# Interface mutations in a nanobody designed against pyruvate carboxylase subunit B

The target was pyruvate carboxylase subunit B, possibly a single domain of it: MTKENGNEIAVKSTMPGIIIKIMVKVGEKVNEGDVTAILESMKMENDVKSPISGKVTRIFVKEDDTVNLDDILMIIKS

The starting nanobody, numbered sequentially like the target, was: EVQLVESGGGLVQAGGSLRLSCVASGITVSTSALAWYRQPPGNERDWVATIHKDKAYYADSVKGRFTVSRDNAKNTLYLQMNSLEPEDTATYYCWDYDNNIWGQGTLVTVSS

Predicted structure:
Amino acid sequence: MTKENGNEIAVKSTMPGIIIKIMVKVGEKVNEGDVTAILESMKMENDVKSPISGKVTRIFVKEDDTVNLDDILMIIKS
Amino acid sequence: EVQLVESGGGLVQAGGSLRLSCVASGITVSTSALAWYRQPPGNERDWVATIHKDKAYYADSVKGRFTVSRDNAKNTLYLQMNSLEPEDTATYYCWDYDNNIWGQGTLVTVSS
């Protein structure tokens, strides 16, 4: 049995890389499309954008962390 | 169709232990982004733990007492809960981040 009781959405890395900057803090409200983190991949900076409007509830990464494709970076509750 | 079914809840004395199970179908637990959440009576659902790939993350309130794990052969997510406290009383749910699917929940009651 499944039911949709909340919007606990994982923001995942879209590529392997290094976290250059975390643009948000726990407790902060964000809109869909807001830049949440900046990722360096192959010497290019890439924005990691929020997939939904909501509040940042957890951040699992910090600056200089190495991440792989689909690693969870943070959780947004909408 | 994706389904998550929790079990293993019950009544336990403070200081005791329980292991919760979340049996999955329609997904592969070993590669899925999965979490445990809990909802104390009369309160909002709170994050407990997340597991994805080789990484696991825990809420501060449970760190050191709870352990999330998987059994890939049984396609099952586990939550080992040790040193239980009355404030751990809640309905525990497993969550699939990719499919936005909750299980039905399993009730854990910790008595003092």

All structures and effects reported here are predictions from a structural model, plausible but untested by experiment.

## CDR2 and CDR3 along the target's strands and loops

The first variant introduced Tyr97→Asn into CDR3 of the starting design, the initial template. The tyrosine had lain against target residues Glu8, Ala10, Ile72 and Ile75. The modelled interface deteriorated sharply, and the nanobody could no longer be placed reliably. Asparagine probably could not replace the ring's broad cover of this largely nonpolar patch.

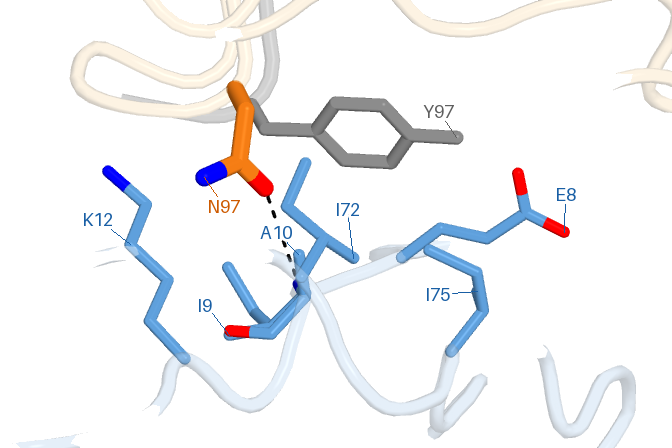
Tyr97→Asn near target Glu8, Ala10, Ile72 and Ile75, with the old side chain gray, the new one orange and target residues blue. The close-ups each come from a single predicted structure, whose polar contacts are dashed; the text counts only contacts that most of the models share.

Tyr57→Trp in CDR2 was paired with Asn100→Pro in CDR3. Tyr57 had rested on target Phe60, while Asn100 only grazed target Ile9. This variant was predicted to bind better and became the template. Trp57 stayed on Phe60 and Pro100 met target Asn7, although binder His52 lost its packing against target Asp70, and binder Lys55 its salt bridge to target Asp71. A larger ring or a stiffer CDR3 could each have helped.

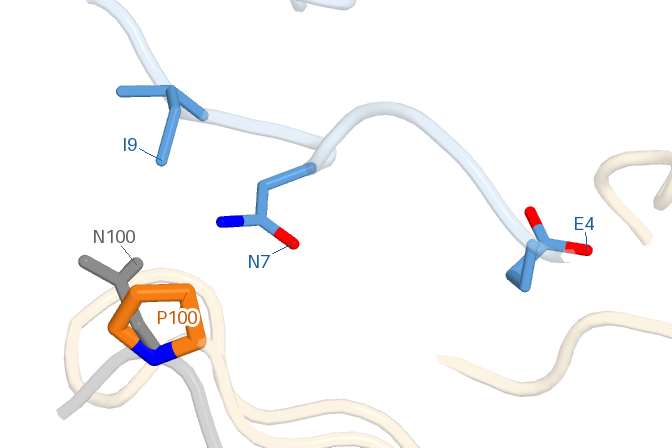
Asn100→Pro beside target Glu4, Asn7 and Ile9.

Asp98→Ser altered a CDR3 residue that formed a salt bridge with target Lys12. Predicted binding worsened, and the template was retained. Serine hardly reached the lysine, suggesting that the charge pairing had been useful.

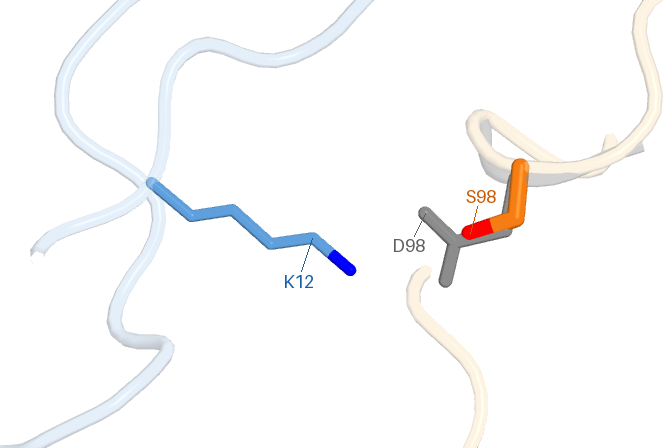
Asp98→Ser next to target Lys12.

In CDR2, His52→Gln replaced a ring that leaned on target Ile72. The modelled interface improved, and the mutation entered the template. Gln52 hydrogen-bonded to the backbone of target Asp70 and Ile72 and lay against Asp71 and Ile72. Its flexible amide, both a donor and an acceptor, apparently suited the exposed backbone of this loop.

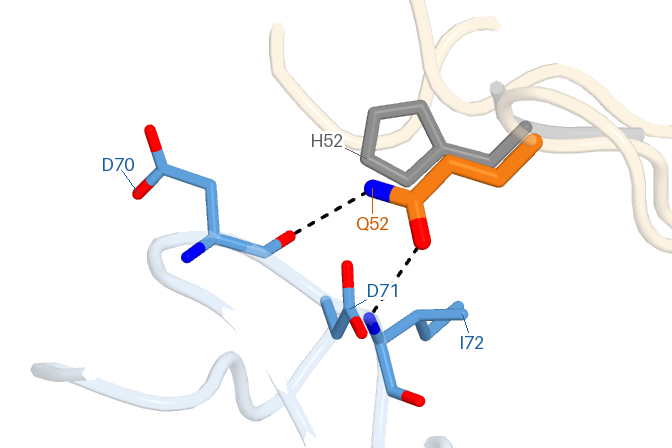
His52→Gln at target Asp70, Asp71 and Ile72.

## The patch around target Ala10, Ile72 and Phe60

Ala56→Thr, at a CDR2 position without lasting target contact, was combined with Tyr97→Ser, which removed the ring from target Glu8, Ala10, Ile72 and Ile75. Predicted binding was essentially unchanged, so the template stood. Thr56 made no lasting contact either, but Ser97 hydrogen-bonded to target Lys12 and the nanobody repositioned. Binder Ala33 and Trp95 now met target Ile72 and Ile75, respectively. This repacking may have offset both the missing ring and the hydrogen bonds lost by binder Tyr37 and Lys53.

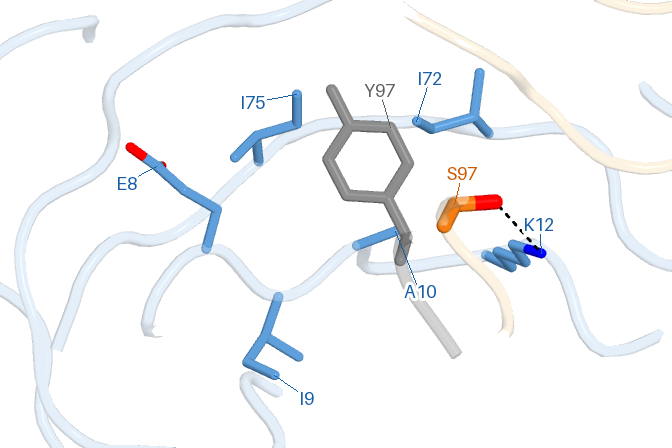
Tyr97→Ser among target Glu8, Ala10, Lys12, Ile72 and Ile75.

The next variant carried Ala33→His in CDR1 and Thr50→Glu in CDR2. Ala33 had brushed target Lys12, and Thr50 had sat against target Phe60. It was predicted to bind far worse, yielded no dependable arrangement and was discarded. A charge beside the phenyl ring or crowding at position 33 might have been responsible.

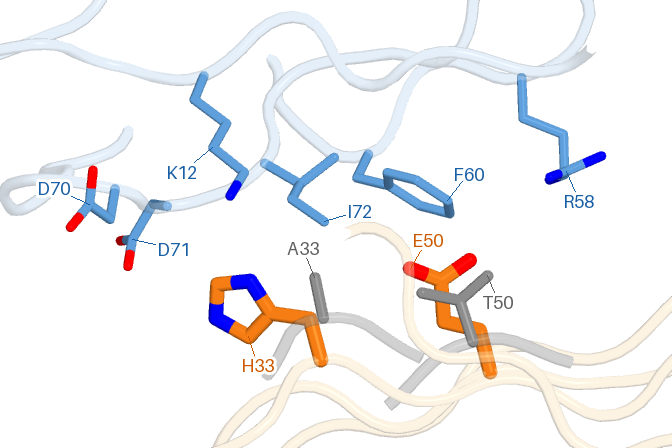
Thr50→Glu and Ala33→His with target Lys12, Phe60 and Ile72.

Trp95→Asn and Ile101→Glu both lay in CDR3. Trp95 had covered target Asn7 and Glu8 and hydrogen-bonded to the Glu8 backbone, whereas Ile101 had no steady partner. The modelled interface deteriorated greatly, and neither mutation was kept. Asn95 bonded to target Asn5 instead, Glu101 found no partner, and the displaced nanobody lost the backbone hydrogen bonds made by its Gln52 and Lys53. Loss of the ring was the likelier cause, though an added acid near an acidic target segment may have contributed.

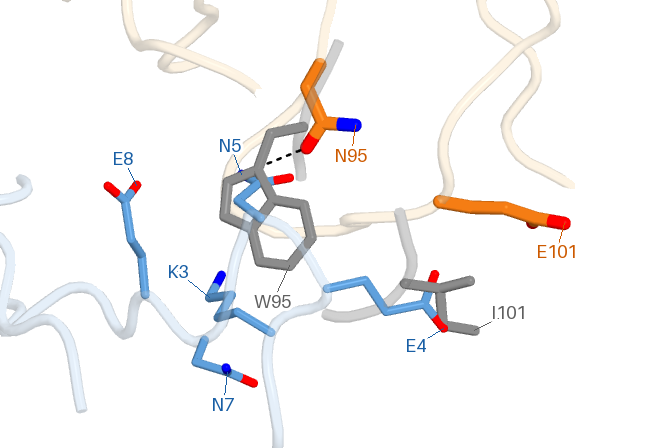
Trp95→Asn and Ile101→Glu near target Asn5, Asn7 and Glu8.

Ala33→Met and Thr50→Ser revisited the binder residues beside target Lys12 and Phe60, respectively. This pair was predicted to bind worse and was set aside. Met33 reached target Ala10, Lys12 and Ile72, and Ser50 still touched Phe60, but binder Trp102 lost a hydrogen bond to the backbone of target Gly6. The added contacts brought no net benefit, perhaps because methionine crowded the interface or serine covered Phe60 less well.

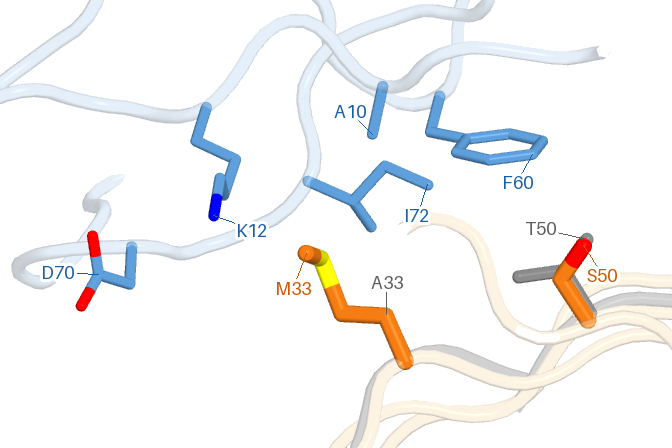
Ala33→Met and Thr50→Ser with target Ala10, Lys12, Phe60 and Ile72.

Tyr97→Ile put a branched aliphatic side chain in place of the ring spanning target Glu8, Ala10, Ile72 and Ile75. The modelled interface deteriorated markedly, and the template kept its tyrosine. Ile97 touched only Ala10, and as the nanobody moved, its Trp95 lost the hydrogen bond to the target's Glu8 backbone. Hydrophobicity alone seemed insufficient, since isoleucine offered neither tyrosine's reach nor serine's bond to target Lys12.

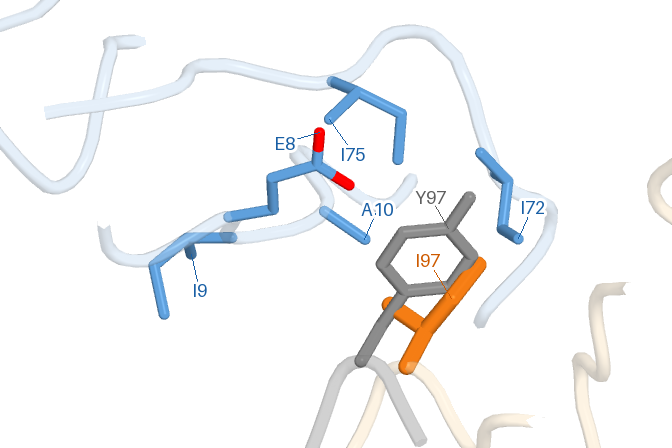
Tyr97→Ile facing target Glu8, Ala10, Ile72 and Ile75.

Ala33→Thr, at the light contact with target Lys12, accompanied Tyr97→Gln on that same patch. Predicted binding was far worse, with no trustworthy placement, and the pair was dropped. The result resembled that of asparagine at position 97, although Thr33 may have shared the blame.

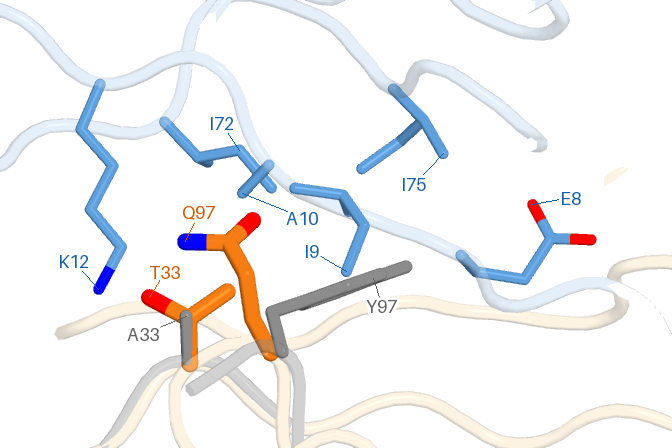
Tyr97→Gln and Ala33→Thr, superimposed on the template, near target Ala10, Lys12, Ile72 and Ile75.

Ala56→Thr was then examined alone, at its position away from the target. The modelled interface held level, and the template was left as it was. Threonine again found no steady partner, making it unlikely that this mutation had masked a penalty from Tyr97→Ser.

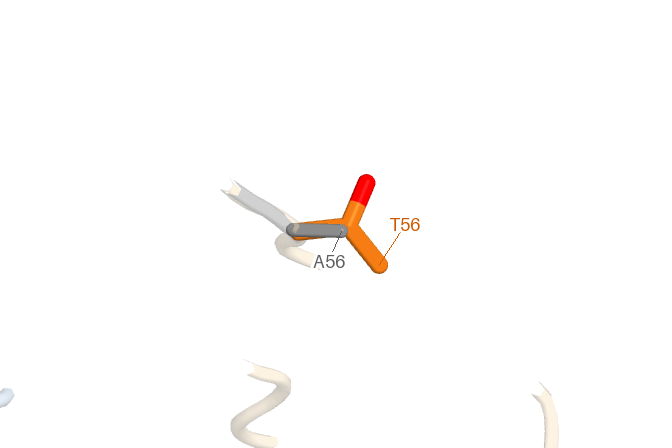
Ala56→Thr, with no target residue near enough to be drawn.

## CDR3 and the target's N-terminal segment

Lys53→Leu in CDR2 was combined with Trp95→Tyr. Lys53 had formed a salt bridge with target Asp71 and a hydrogen bond to the target's Leu69 backbone; Trp95 had engaged target Asn7 and Glu8. The modelled interface improved, and both mutations joined the template. Leu53 made no steady contact, while Tyr95 lay against target Gly6 and Glu8 and preserved the bond to the Glu8 backbone. The complex rearranged, with binder Pro100 leaving target Asn7 for Gly6. Target Lys3 gained a salt bridge to binder Glu1 and a backbone hydrogen bond to binder Val2. The smaller ring may have let the target's N-terminus settle against the nanobody, but the two mutations were not separated.

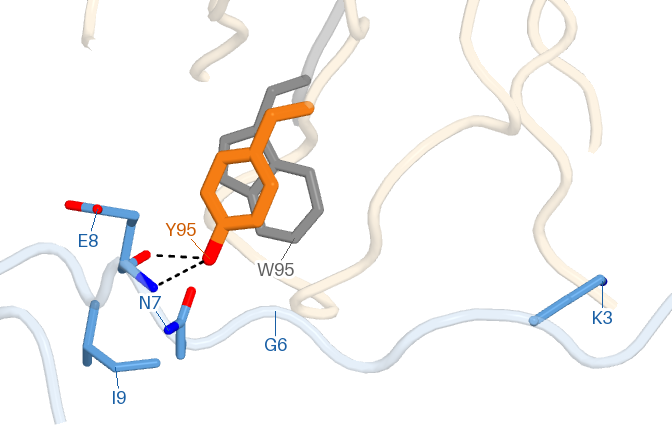
Trp95→Tyr with target Lys3, Gly6, Asn7 and Glu8.

Tyr95→Trp was coupled with Pro100→Leu. Tyr95 had contacted target Gly6 and Glu8, and Pro100 had nestled against Gly6, with a hydrogen bond between their backbones. The variant was predicted to bind worse and was not adopted. Trp95 returned to target Asn7 and Glu8, Leu100 met target Ile9, and binder Arg45 reached target Asn5. Binder Glu1 and Val2, however, released target Lys3, suggesting that tyrosine, proline or both had held the N-terminal segment in place.

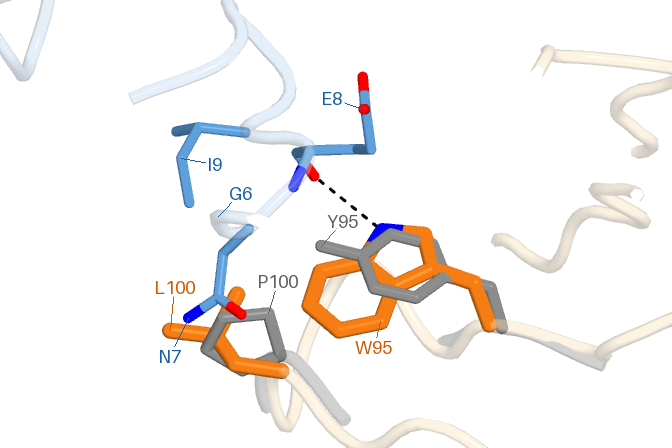
Tyr95→Trp and Pro100→Leu along target Gly6, Asn7, Glu8 and Ile9.

Tyr97→Ile was next joined by Ile101→Leu. Tyr97 still spanned target Glu8, Ala10, Ile72 and Ile75, and Ile101 now touched target Lys3. The modelled interface deteriorated severely, so the template remained. Ile97 again reached only Ala10, Leu101 had no stable contact, and the reoriented nanobody lost its hold on Lys3. Given its earlier effect alone, Ile97 probably accounted for much of the decline.

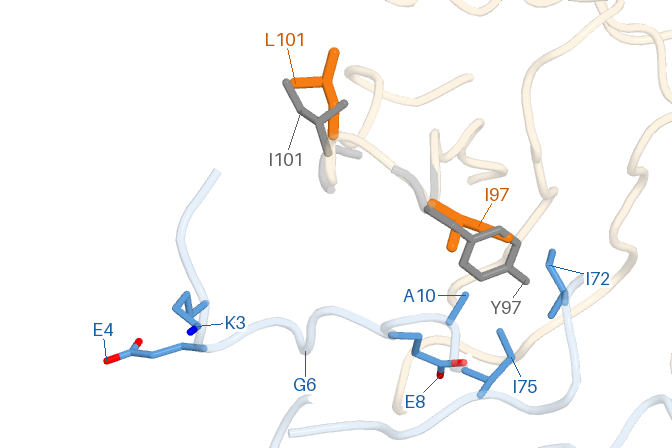
Tyr97→Ile and Ile101→Leu with target Lys3, Glu8, Ala10, Ile72 and Ile75.

Tyr95→Ile alone removed the ring lying on target Gly6 and Glu8, along with its hydrogen-bonding hydroxyl. Much worse binding was predicted, and tyrosine was retained. Ile95 scarcely met Glu8 and made no bond to its backbone, while binder Glu1 and Val2 lost contacts with target Lys3. The site appeared to need an aromatic side chain able to donate a hydrogen bond, as both tyrosine and tryptophan can.

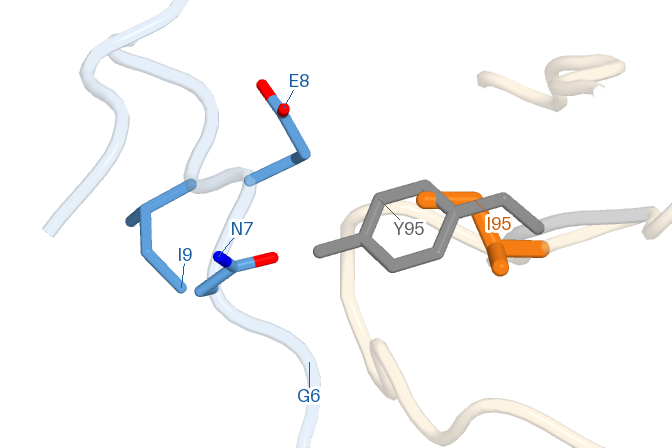
Tyr95→Ile near target Gly6 and Glu8.

Tyr95→Trp was also paired with Pro100→Phe, again changing both CDR3 residues that rested on target Gly6. This variant was predicted to bind far worse and was rejected. Trp95 contacted target Asn7 and Glu8, Phe100 met target Ile9, and binder Glu1 and Val2 lost target Lys3. Because only position 100 differed from the leucine-containing variant, phenylalanine seemed the poorer choice, although their similar contacts did not explain why.

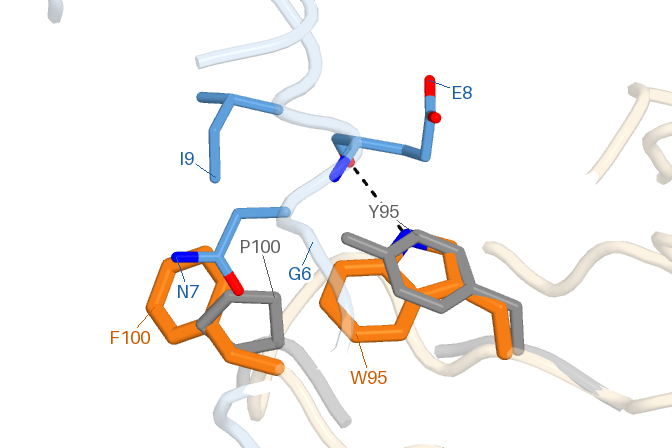
Tyr95→Trp and Pro100→Phe beside target Gly6, Asn7, Glu8 and Ile9.

## The interface as a whole

The best design carried His52→Gln, Lys53→Leu, Tyr57→Trp, Trp95→Tyr and Asn100→Pro. It was predicted to bind far better than the starting nanobody, and its interface was modelled with confidence.

Its sequence was: EVQLVESGGGLVQAGGSLRLSCVASGITVSTSALAWYRQPPGNERDWVATIQLDKAWYADSVKGRFTVSRDNAKNTLYLQMNSLEPEDTATYYCYDYDNPIWGQGTLVTVSS

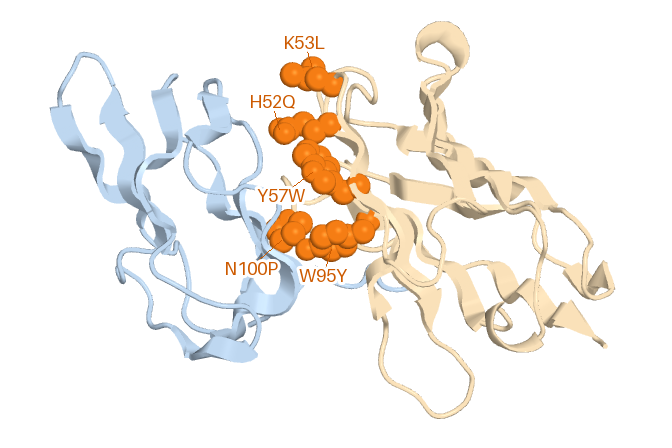
The final complex, with the target pale blue, the binder pale orange and the mutated side chains as orange spheres.

The predictions favored aromatic CDR3 residues around target Glu8. Position 95 called for a ring that could bond to the Glu8 backbone, with tyrosine in the best design. Tyr97 covered target Ala10, Ile72 and Ile75, and serine was its only tolerated replacement, in a rearranged complex. Pro100 lay against target Gly6, beside the segment where binder Glu1, Val2 and Ile101 held target Lys3.

Elsewhere, the models favored an acid at binder position 98 opposite target Lys12, and glutamine at 52 for the backbone of target Asp70 and Ile72. Binder Trp47, Thr50 and Trp57 surrounded target Phe60. Framework Tyr37 and Trp102 also met target Glu8, though neither was varied.

The predictions argued against isoleucine or amide side chains at binder positions 95 and 97, and against losing the charge at 98. Larger residues at 33, replacement of Thr50, and leucine or phenylalanine at 100 also looked best avoided, although these were examined only alongside other mutations.